# A nanobody against an actinomycete acyl carrier protein

The nanobody covered a largely helical surface of its target, an acyl carrier protein from Actinomycetes, where hydrophobic side chains lay beside acidic ones. All structures and binding outcomes described here were computational predictions, not experimental measurements.

Target sequence: MSPSPVVRTDAAGIADWLHGRIAAFADLAPDSFTDEARFTDLGFTSVYALVLCGEIEDTFGIEVEPNMIWDYPTVRELAAALAELP

Starting nanobody: QVQLQESGGGLVQAGGSLRLSCAASGSVTSDDAMGWYRQAPGKQREFVAISDGDETEYAGSVKGRFTISRDNAKNTVYLQMNSLEPEDTAVYYCNVLMSSRFYWGQGTQVTVSA

A model of the two together, with the target as the first chain:
Amino acid sequence: MSPSPVVRTDAAGIADWLHGRIAAFADLAPDSFTDEARFTDLGFTSVYALVLCGEIEDTFGIEVEPNMIWDYPTVRELAAALAELP
Amino acid sequence: QVQLQESGGGLVQAGGSLRLSCAASGSVTSDDAMGWYRQAPGKQREFVAISDGDETEYAGSVKGRFTISRDNAKNTVYLQMNSLEPEDTAVYYCNVLMSSRFYWGQGTQVTVSA
């Protein structure tokens, strides 16, 4: 049995997933930041942006360039952008 | 092609240390980010550490206890794990990030006993 959880691919589902990954990475309580927080205010570095791209591709099968993280620099904006990709 | 071979796992008492190694071959270069994830039973795979050759990042839960390092001549990444706790028990996976895609090793078991 494949243990991979079903992750929703609509914007809300992607946002929930992103929020959880960022909270775990940064060791933040999930309710300590909103989906409007800018990634730079959450302490993102260029190397973590690369990690997040890899996690996105591993999870959703979508190839993501690191610049997309900075072009859509909040959970809400990034999730919306990812939901629009084929 | 990418090949990753982990080593260094084992059983250790709480408070102890282990050093994991991961040798990369194939098209991996010193500019490719390499790192470590871990997966405990019943949990999703969790980020631990990554190095892109110039910078490093750590998960908050391991910061100050774990240190990632690289030997570019051997194309090998290491994870020094100090002050181990039972909660660190997991299979540890090496990975490399190439062209925005993770490639994974087979994993090495780390068990920390109380």
């Amino acid at each position: 049995m494949s243990p991979s959880p079903v992750v929703r691919t609509d914007a809300a589902g992607i946002a929930d997933w992103l929020h959880g990954r960022i909270a775990a990475f940064a060791d933040l309580a999930p309710d300590s930041f909103t989906d409007e927080a800018r990634f730079t205010d959450l302490g993102f570095t260029s190397v973590y942006a690369l990690v997040l791209c890899g996690e996105i591709e591993d999870t959703f099968g979508i190839e993501v360039e690191p610049n997309m993280i900075w072009d859509y620099p909040t959970v809400r904006e990034l999730a919306a952008a990812l939901a629009e990709l084929p | 092609q990418v090949q990753l071979q982990e080593s260094g796992g084992g059983l250790v008492q709480a408070g102890g240390s282990l050093r994991l190694s991961c040798a990369a071959s194939g098209s991996v270069t010193s500019d490719d980010a390499m790192g470590w994830y871990r997966q405990a039973p019943g949990k999703q795979r969790e980020f631990v550490a990554i190095s892109d050759g110039d910078e490093t990042e750590y998960a908050g839960s391991v910061k100050g206890r774990f240190t990632i390092s690289r030997d570019n001549a051997k194309n090998t990444v290491y994870l020094q794990m100090n002050s181990l706790e039972p909660e660190d028990t997991a299979v540890y996976y090496c990975n490399v990030l190439m062209s925005s895609r993770f490639y994974w090793g087979q994993g090495t078991q780390v068990t920390v006993s109380a």

Residues were numbered sequentially along each chain, without an antibody numbering scheme. In the starting model, the binder's framework F47 packed against target F25 and V51, and its Y37 hydrogen-bonded to target E55. CDR2 lay near target T45 to V47, and CDR3 reached from target L50 to V64.

Every substitution was in the binder. Each mutant was built on, and compared with, the best design up to that point, called the reference.

## E55→F and T56→I

With E55→F and T56→I in CDR2, computed binding went down sharply. Binder E55 had hydrogen-bonded to target S46 and packed against V47, while binder T56 had no stable contact. The mutant could not be placed reliably on the target. Phenylalanine cannot reproduce that hydrogen bond, which was one plausible cause.

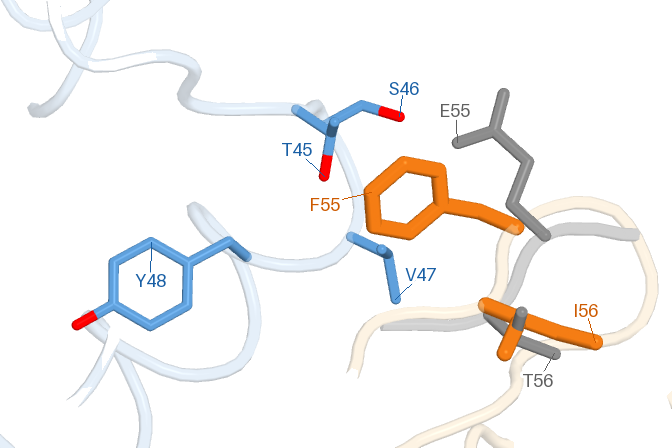
E55→F and T56→I overlaid on the reference pose near target T45 to Y48, with old side chains gray, new ones orange and target residues blue. These views use one predicted model apiece and draw its polar contacts as dashes; some don't hold up in repeat predictions, and the text doesn't count them.

## D52→H, Y58→R and R101→K

The mutant carrying D52→H, Y58→R and R101→K ranked better and became the reference. In CDR2, D52 had only grazed target V47, whereas H52 packed against target L50; binder position 58 stayed marginal to target F25. In CDR3, K101 kept the packing against target E57 and added a salt bridge. Framework W104 also gained a hydrogen bond to target D58. The added positive charge may have suited this acidic protein, but no substitution could be credited alone.

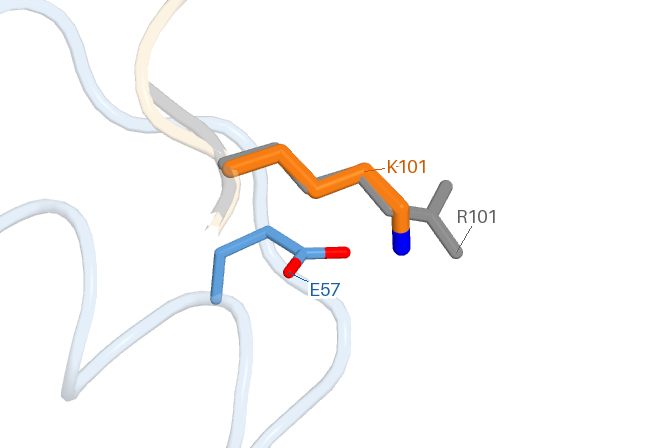
R101→K beside target E57.

## E57→Y and F102→W

E57→Y with F102→W was expected to give a much weaker binder. In CDR2, binder E57 had packed against target F25 and hydrogen-bonded to T45; in CDR3, F102 had rested on target V51, G54 and E55. No dependable pose emerged. Both replacements were larger and may have crowded the interface.

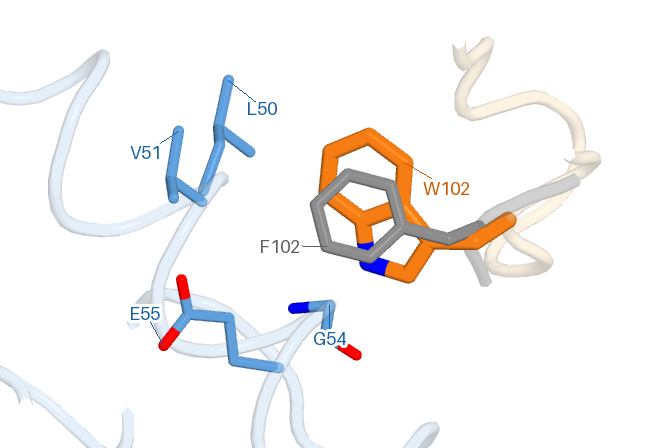
F102→W overlaid on the reference pose near target L50, V51, G54 and E55.

## S100→T and F102→P

Computed binding went up with S100→T and F102→P in CDR3, and both were carried forward. S100 had hydrogen-bonded to the backbone of target V64. T100 instead bonded to target E57 and packed against C53 and P66, consistent with threonine offering a methyl group as well as a hydroxyl. P102 exchanged the phenylalanine's contacts for packing on target E57 and D58. Proline may also have stiffened the loop, though the two effects were not separated.

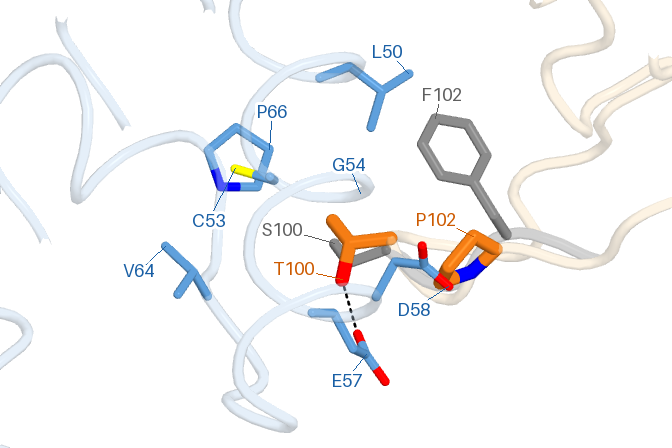
S100→T and F102→P with target C53, G54, E57, D58, V64 and P66.

## L97→I and S99→T

The CDR3 pair L97→I and S99→T ranked far worse. I97 packed on target L50 as leucine had, and T99 brushed it as lightly as serine had. Binder P102 even gained packing on target G54. These contacts did not explain the drop.

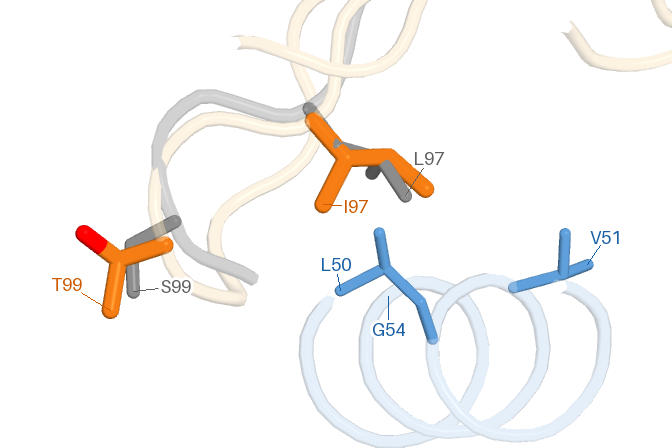
L97→I and S99→T near target L50, V51 and G54.

## I50→Y, H52→Y and A59→I

Combining I50→Y, H52→Y and A59→I in CDR2 sent computed binding steeply down. Binder I50 had packed on target V51 and H52 on target L50, while A59 had scarcely reached target F25. The mutant's placement was uncertain. All three side chains grew, so excess bulk against the target helix was a reasonable suspicion.

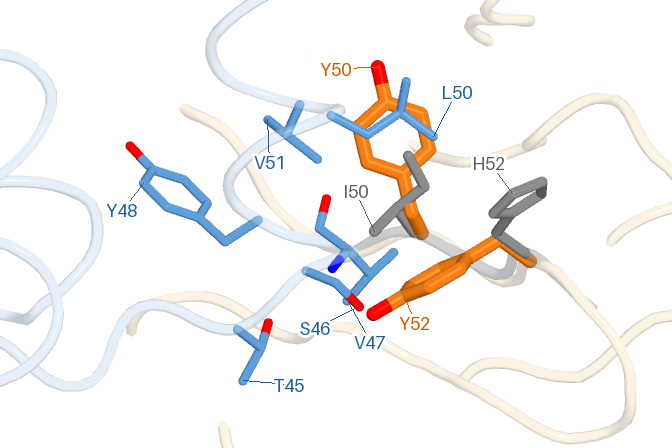
I50→Y and H52→Y overlaid on the reference pose near target V47, L50 and V51.

## E57→D, R58→E and A59→L

A much weaker binder was expected from E57→D, R58→E and A59→L in CDR2. Binder D57 retained the contacts with target F25 and T45, and E58 remained peripheral. L59 now packed on target F25, and framework Q44 on target P5. The contacts thus gave no reason for the loss, although reversing the charge at binder position 58 may have been unfavorable against an acidic target.

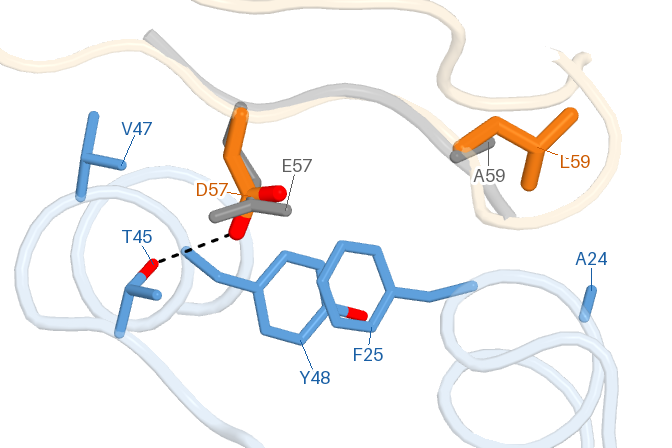
E57→D and A59→L near target A24, F25 and T45.

## E55→M and T56→F

The mutant with E55→M and T56→F ranked far below the reference. It had no trustworthy pose. Binder T56 had again offered no lasting contact to lose, but E55 had hydrogen-bonded to target S46. Methionine has a similar reach to glutamate yet lacks its carboxylate, suggesting that length alone was insufficient.

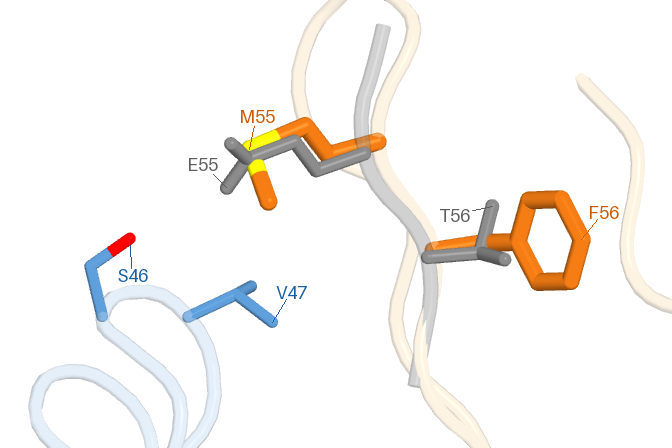
E55→M and T56→F overlaid on the reference pose beside target S46 and V47.

## A59→Y and K101→N

After A59→Y in CDR2 and K101→N in CDR3, computed binding fell a long way. Binder A59 had lain at the edge of target F25, and K101 against target E57. No reliable complex was modelled. The short, neutral asparagine may have served that glutamate poorly, or the tyrosine may have lacked room.

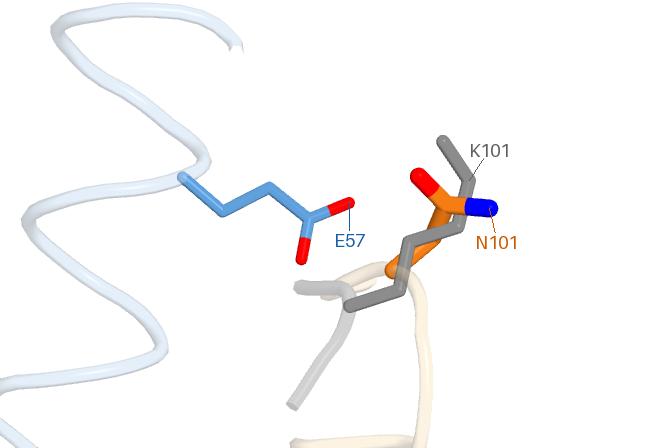
K101→N overlaid on the reference pose beside target E57.

## E57→D and T100→D

E57→D together with T100→D ranked much worse. Binder D57 kept its contacts with target F25 and T45. D100 still packed on target P66 but lost threonine's packing on C53 and hydrogen bond to target E57. Although binder P102 gained contact with target G54, framework R45 lost its salt bridge to target D58, and W104 lost both its hydrogen bond and packing there. Repulsion between the new carboxylate and target E57 may have disturbed this whole acidic edge.

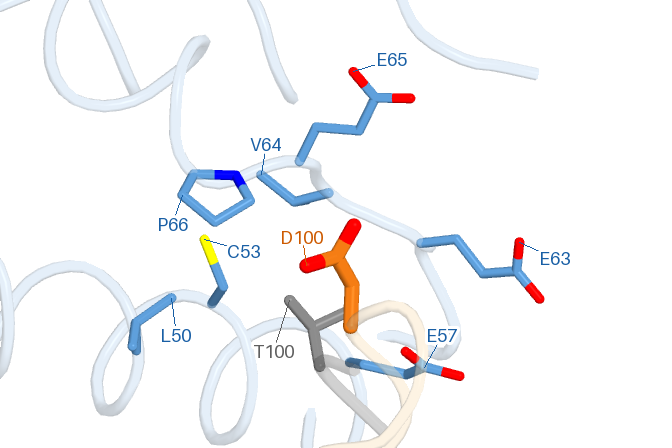
T100→D near target C53, E57, E63 and P66.

## I50→L and P102→V

The mutant bearing I50→L and P102→V was expected to be a far weaker binder. Binder I50 had packed on target V51, and P102 on target E57 and D58; the mutant yielded no convincing pose. Both positions stayed nonpolar, so the shifted branch in CDR2 or the loss of proline's backbone constraint in CDR3 may have mattered.

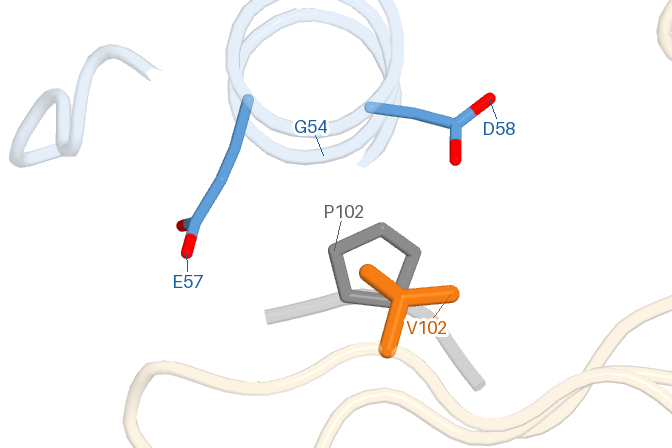
P102→V overlaid on the reference pose near target G54, E57 and D58.

## E55→M and R58→Q

Computed binding dropped heavily with E55→M and R58→Q in CDR2. Binder R58 had only skimmed target F25, while E55 had bonded to target S46. Once more the pose was unreliable. Binder T56 was intact this time, which strengthened the inference that the glutamate mattered, although the lost arginine charge could also have contributed.

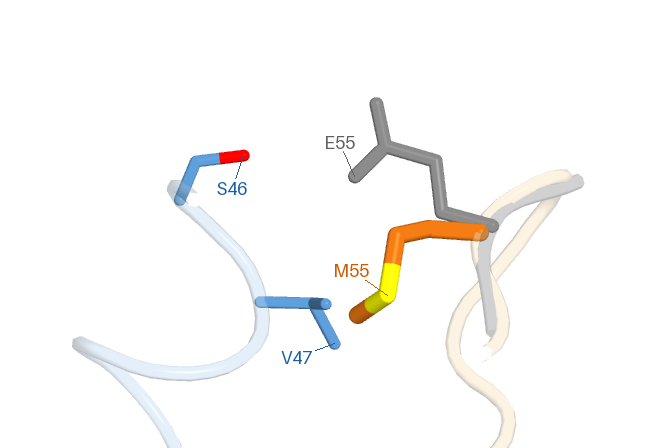
E55→M overlaid on the reference pose beside target S46 and V47.

## I50→V and K101→R

With I50→V and K101→R, the mutant was expected to be a stronger binder, and it replaced the reference. Binder I50 had packed on target V51; the smaller V50 packed on both V47 and V51. The restored R101 formed a salt bridge with target E57, where K101 had only packed in the outgoing reference. Binder L97 also gained contact with target G54. Slightly less bulk may have let the surfaces settle together, but neither substitution was tested alone.

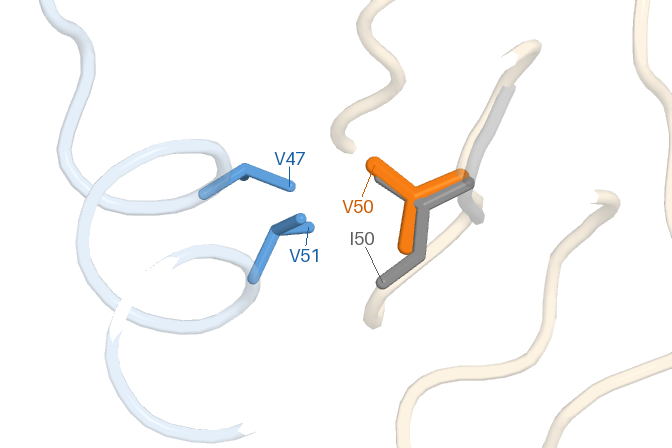
I50→V beside target V47 and V51.

## R58→A, L97→M and S99→D

R58→A, L97→M and S99→D produced a mutant that ranked far worse. Binder position 58 remained marginal to target F25. M97 kept leucine's packing on target G54 but lost L50. S99 had grazed target L50 and E63, whereas D99 grazed only E63, and binder T100 lost its hydrogen bond to target E57. Poorer packing and a carboxylate near target glutamates could both have hurt.

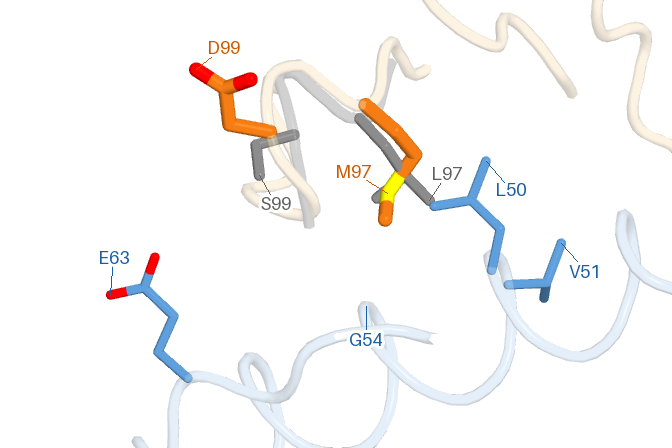
L97→M and S99→D near target L50, G54 and E63.

## V50→I, T100→S and P102→Y

For V50→I, T100→S and P102→Y, computed binding went far down. Binder V50 had packed on target V47 and V51, T100 had engaged target C53 and E57, and P102 had rested on target E57 and D58. The mutant could not be positioned with confidence. I50 and S100 had both appeared in earlier references, casting suspicion on the tyrosine. Phenylalanine had once fitted there, however, so size alone was an incomplete explanation.

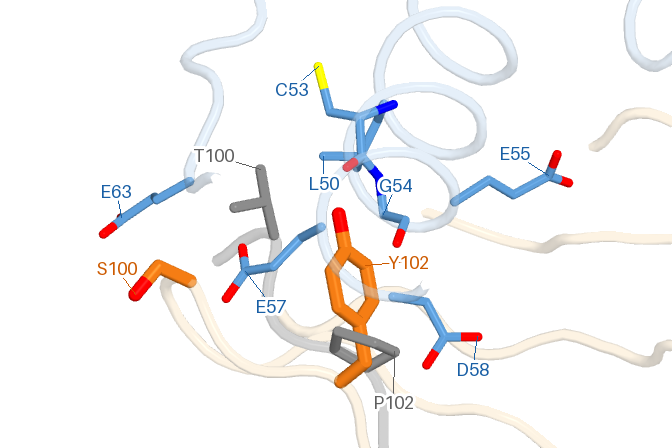
T100→S and P102→Y overlaid on the reference pose near target C53, G54, E57 and D58.

## R101→Y and P102→Q

The CDR3 substitutions R101→Y and P102→Q made for a much worse ranking. The salt bridge to target E57 disappeared, with Y101 making only glancing contact. Q102 traded proline's packing on target E57 and D58 for packing on G54 and a hydrogen bond to its backbone, while binder L97 lost contact with that glycine. The new bond apparently did not compensate.

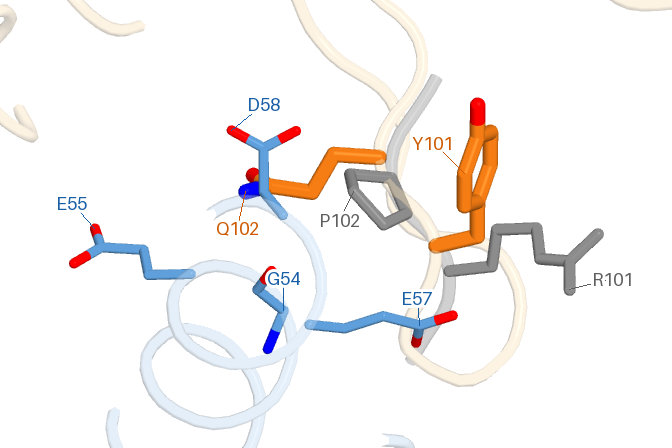
R101→Y and P102→Q near target G54, E55, E57 and D58.

## A33→Y, L97→D and R101→K

A33→Y, L97→D and R101→K were expected to make a much weaker binder. In CDR1, A33 had just reached target L50; in CDR3, L97 had packed on target L50 and G54, and R101 had paired with target E57. No credible pose remained. Lysine had been tolerated earlier, so a charge on the hydrophobic patch or a crowding tyrosine seemed the likelier cause.

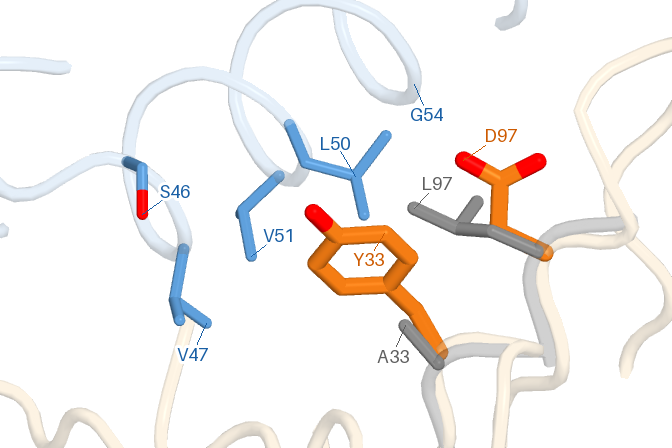
A33→Y and L97→D overlaid on the reference pose near target V47, L50, V51 and G54.

## V50→H and R58→M

Computed binding went down markedly with V50→H and R58→M in CDR2. Binder V50 had packed on target V47 and V51, whereas R58 had hardly met target F25. The mutant's pose was unresolved. A larger, polar imidazole probably suited the two valines poorly, though a positive charge was removed as well.

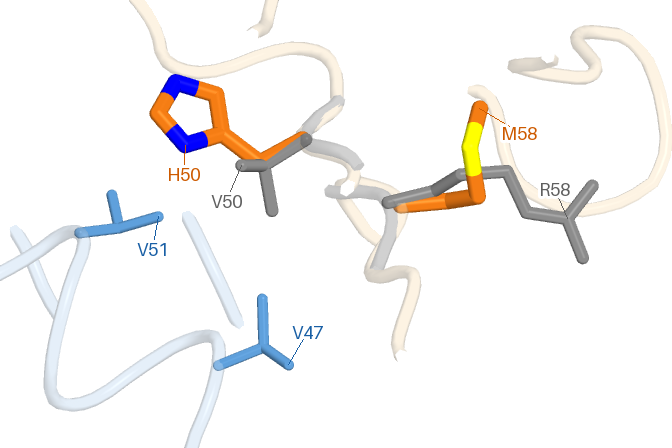
V50→H and R58→M overlaid on the reference pose near target V47 and V51.

## The final design

The best design overall was the reference established by I50→V and K101→R. It differed from the start by I50→V, D52→H, Y58→R, S100→T and F102→P, ranked far better, and had a confidently predicted interface.

Final nanobody: QVQLQESGGGLVQAGGSLRLSCAASGSVTSDDAMGWYRQAPGKQREFVAVSHGDETERAGSVKGRFTISRDNAKNTVYLQMNSLEPEDTAVYYCNVLMSTRPYWGQGTQVTVSA

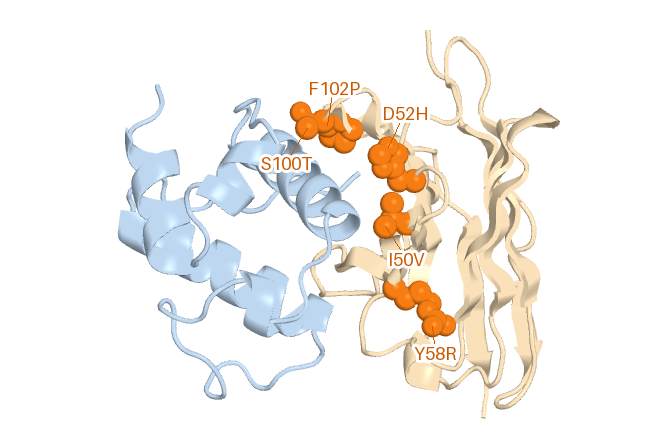
The final complex, with the target pale blue, the binder pale orange and side chains that differ from the start as orange spheres.

## What the predictions favored on this target

On the hydrophobic patch of target F25, V47, L50 and V51, the predictions favored closely fitted side chains: binder F47, a compact valine at 50, histidine at 52 and leucine at 97. Alongside it, they favored keeping binder E55 for its hydrogen bond to target S46, and binder E57 against target F25. The framework added hydrogen bonds from Y37 to target E55, from R45 to target R21, and between the backbones of G60 and target F25.

At target E57 and D58, the predictions favored hydrogen-bond donors and positive charge: threonine at binder 100, arginine or lysine at 101, and framework R45 and W104, with proline at 102 packed against both acids.

Mutants ranked far worse when they put aspartate at binder 97, 99 or 100, put a ring at 50, enlarged A59, or replaced binder E55, E57, L97 or P102. Because substitutions always came in groups, these warnings applied most firmly to the combinations tested.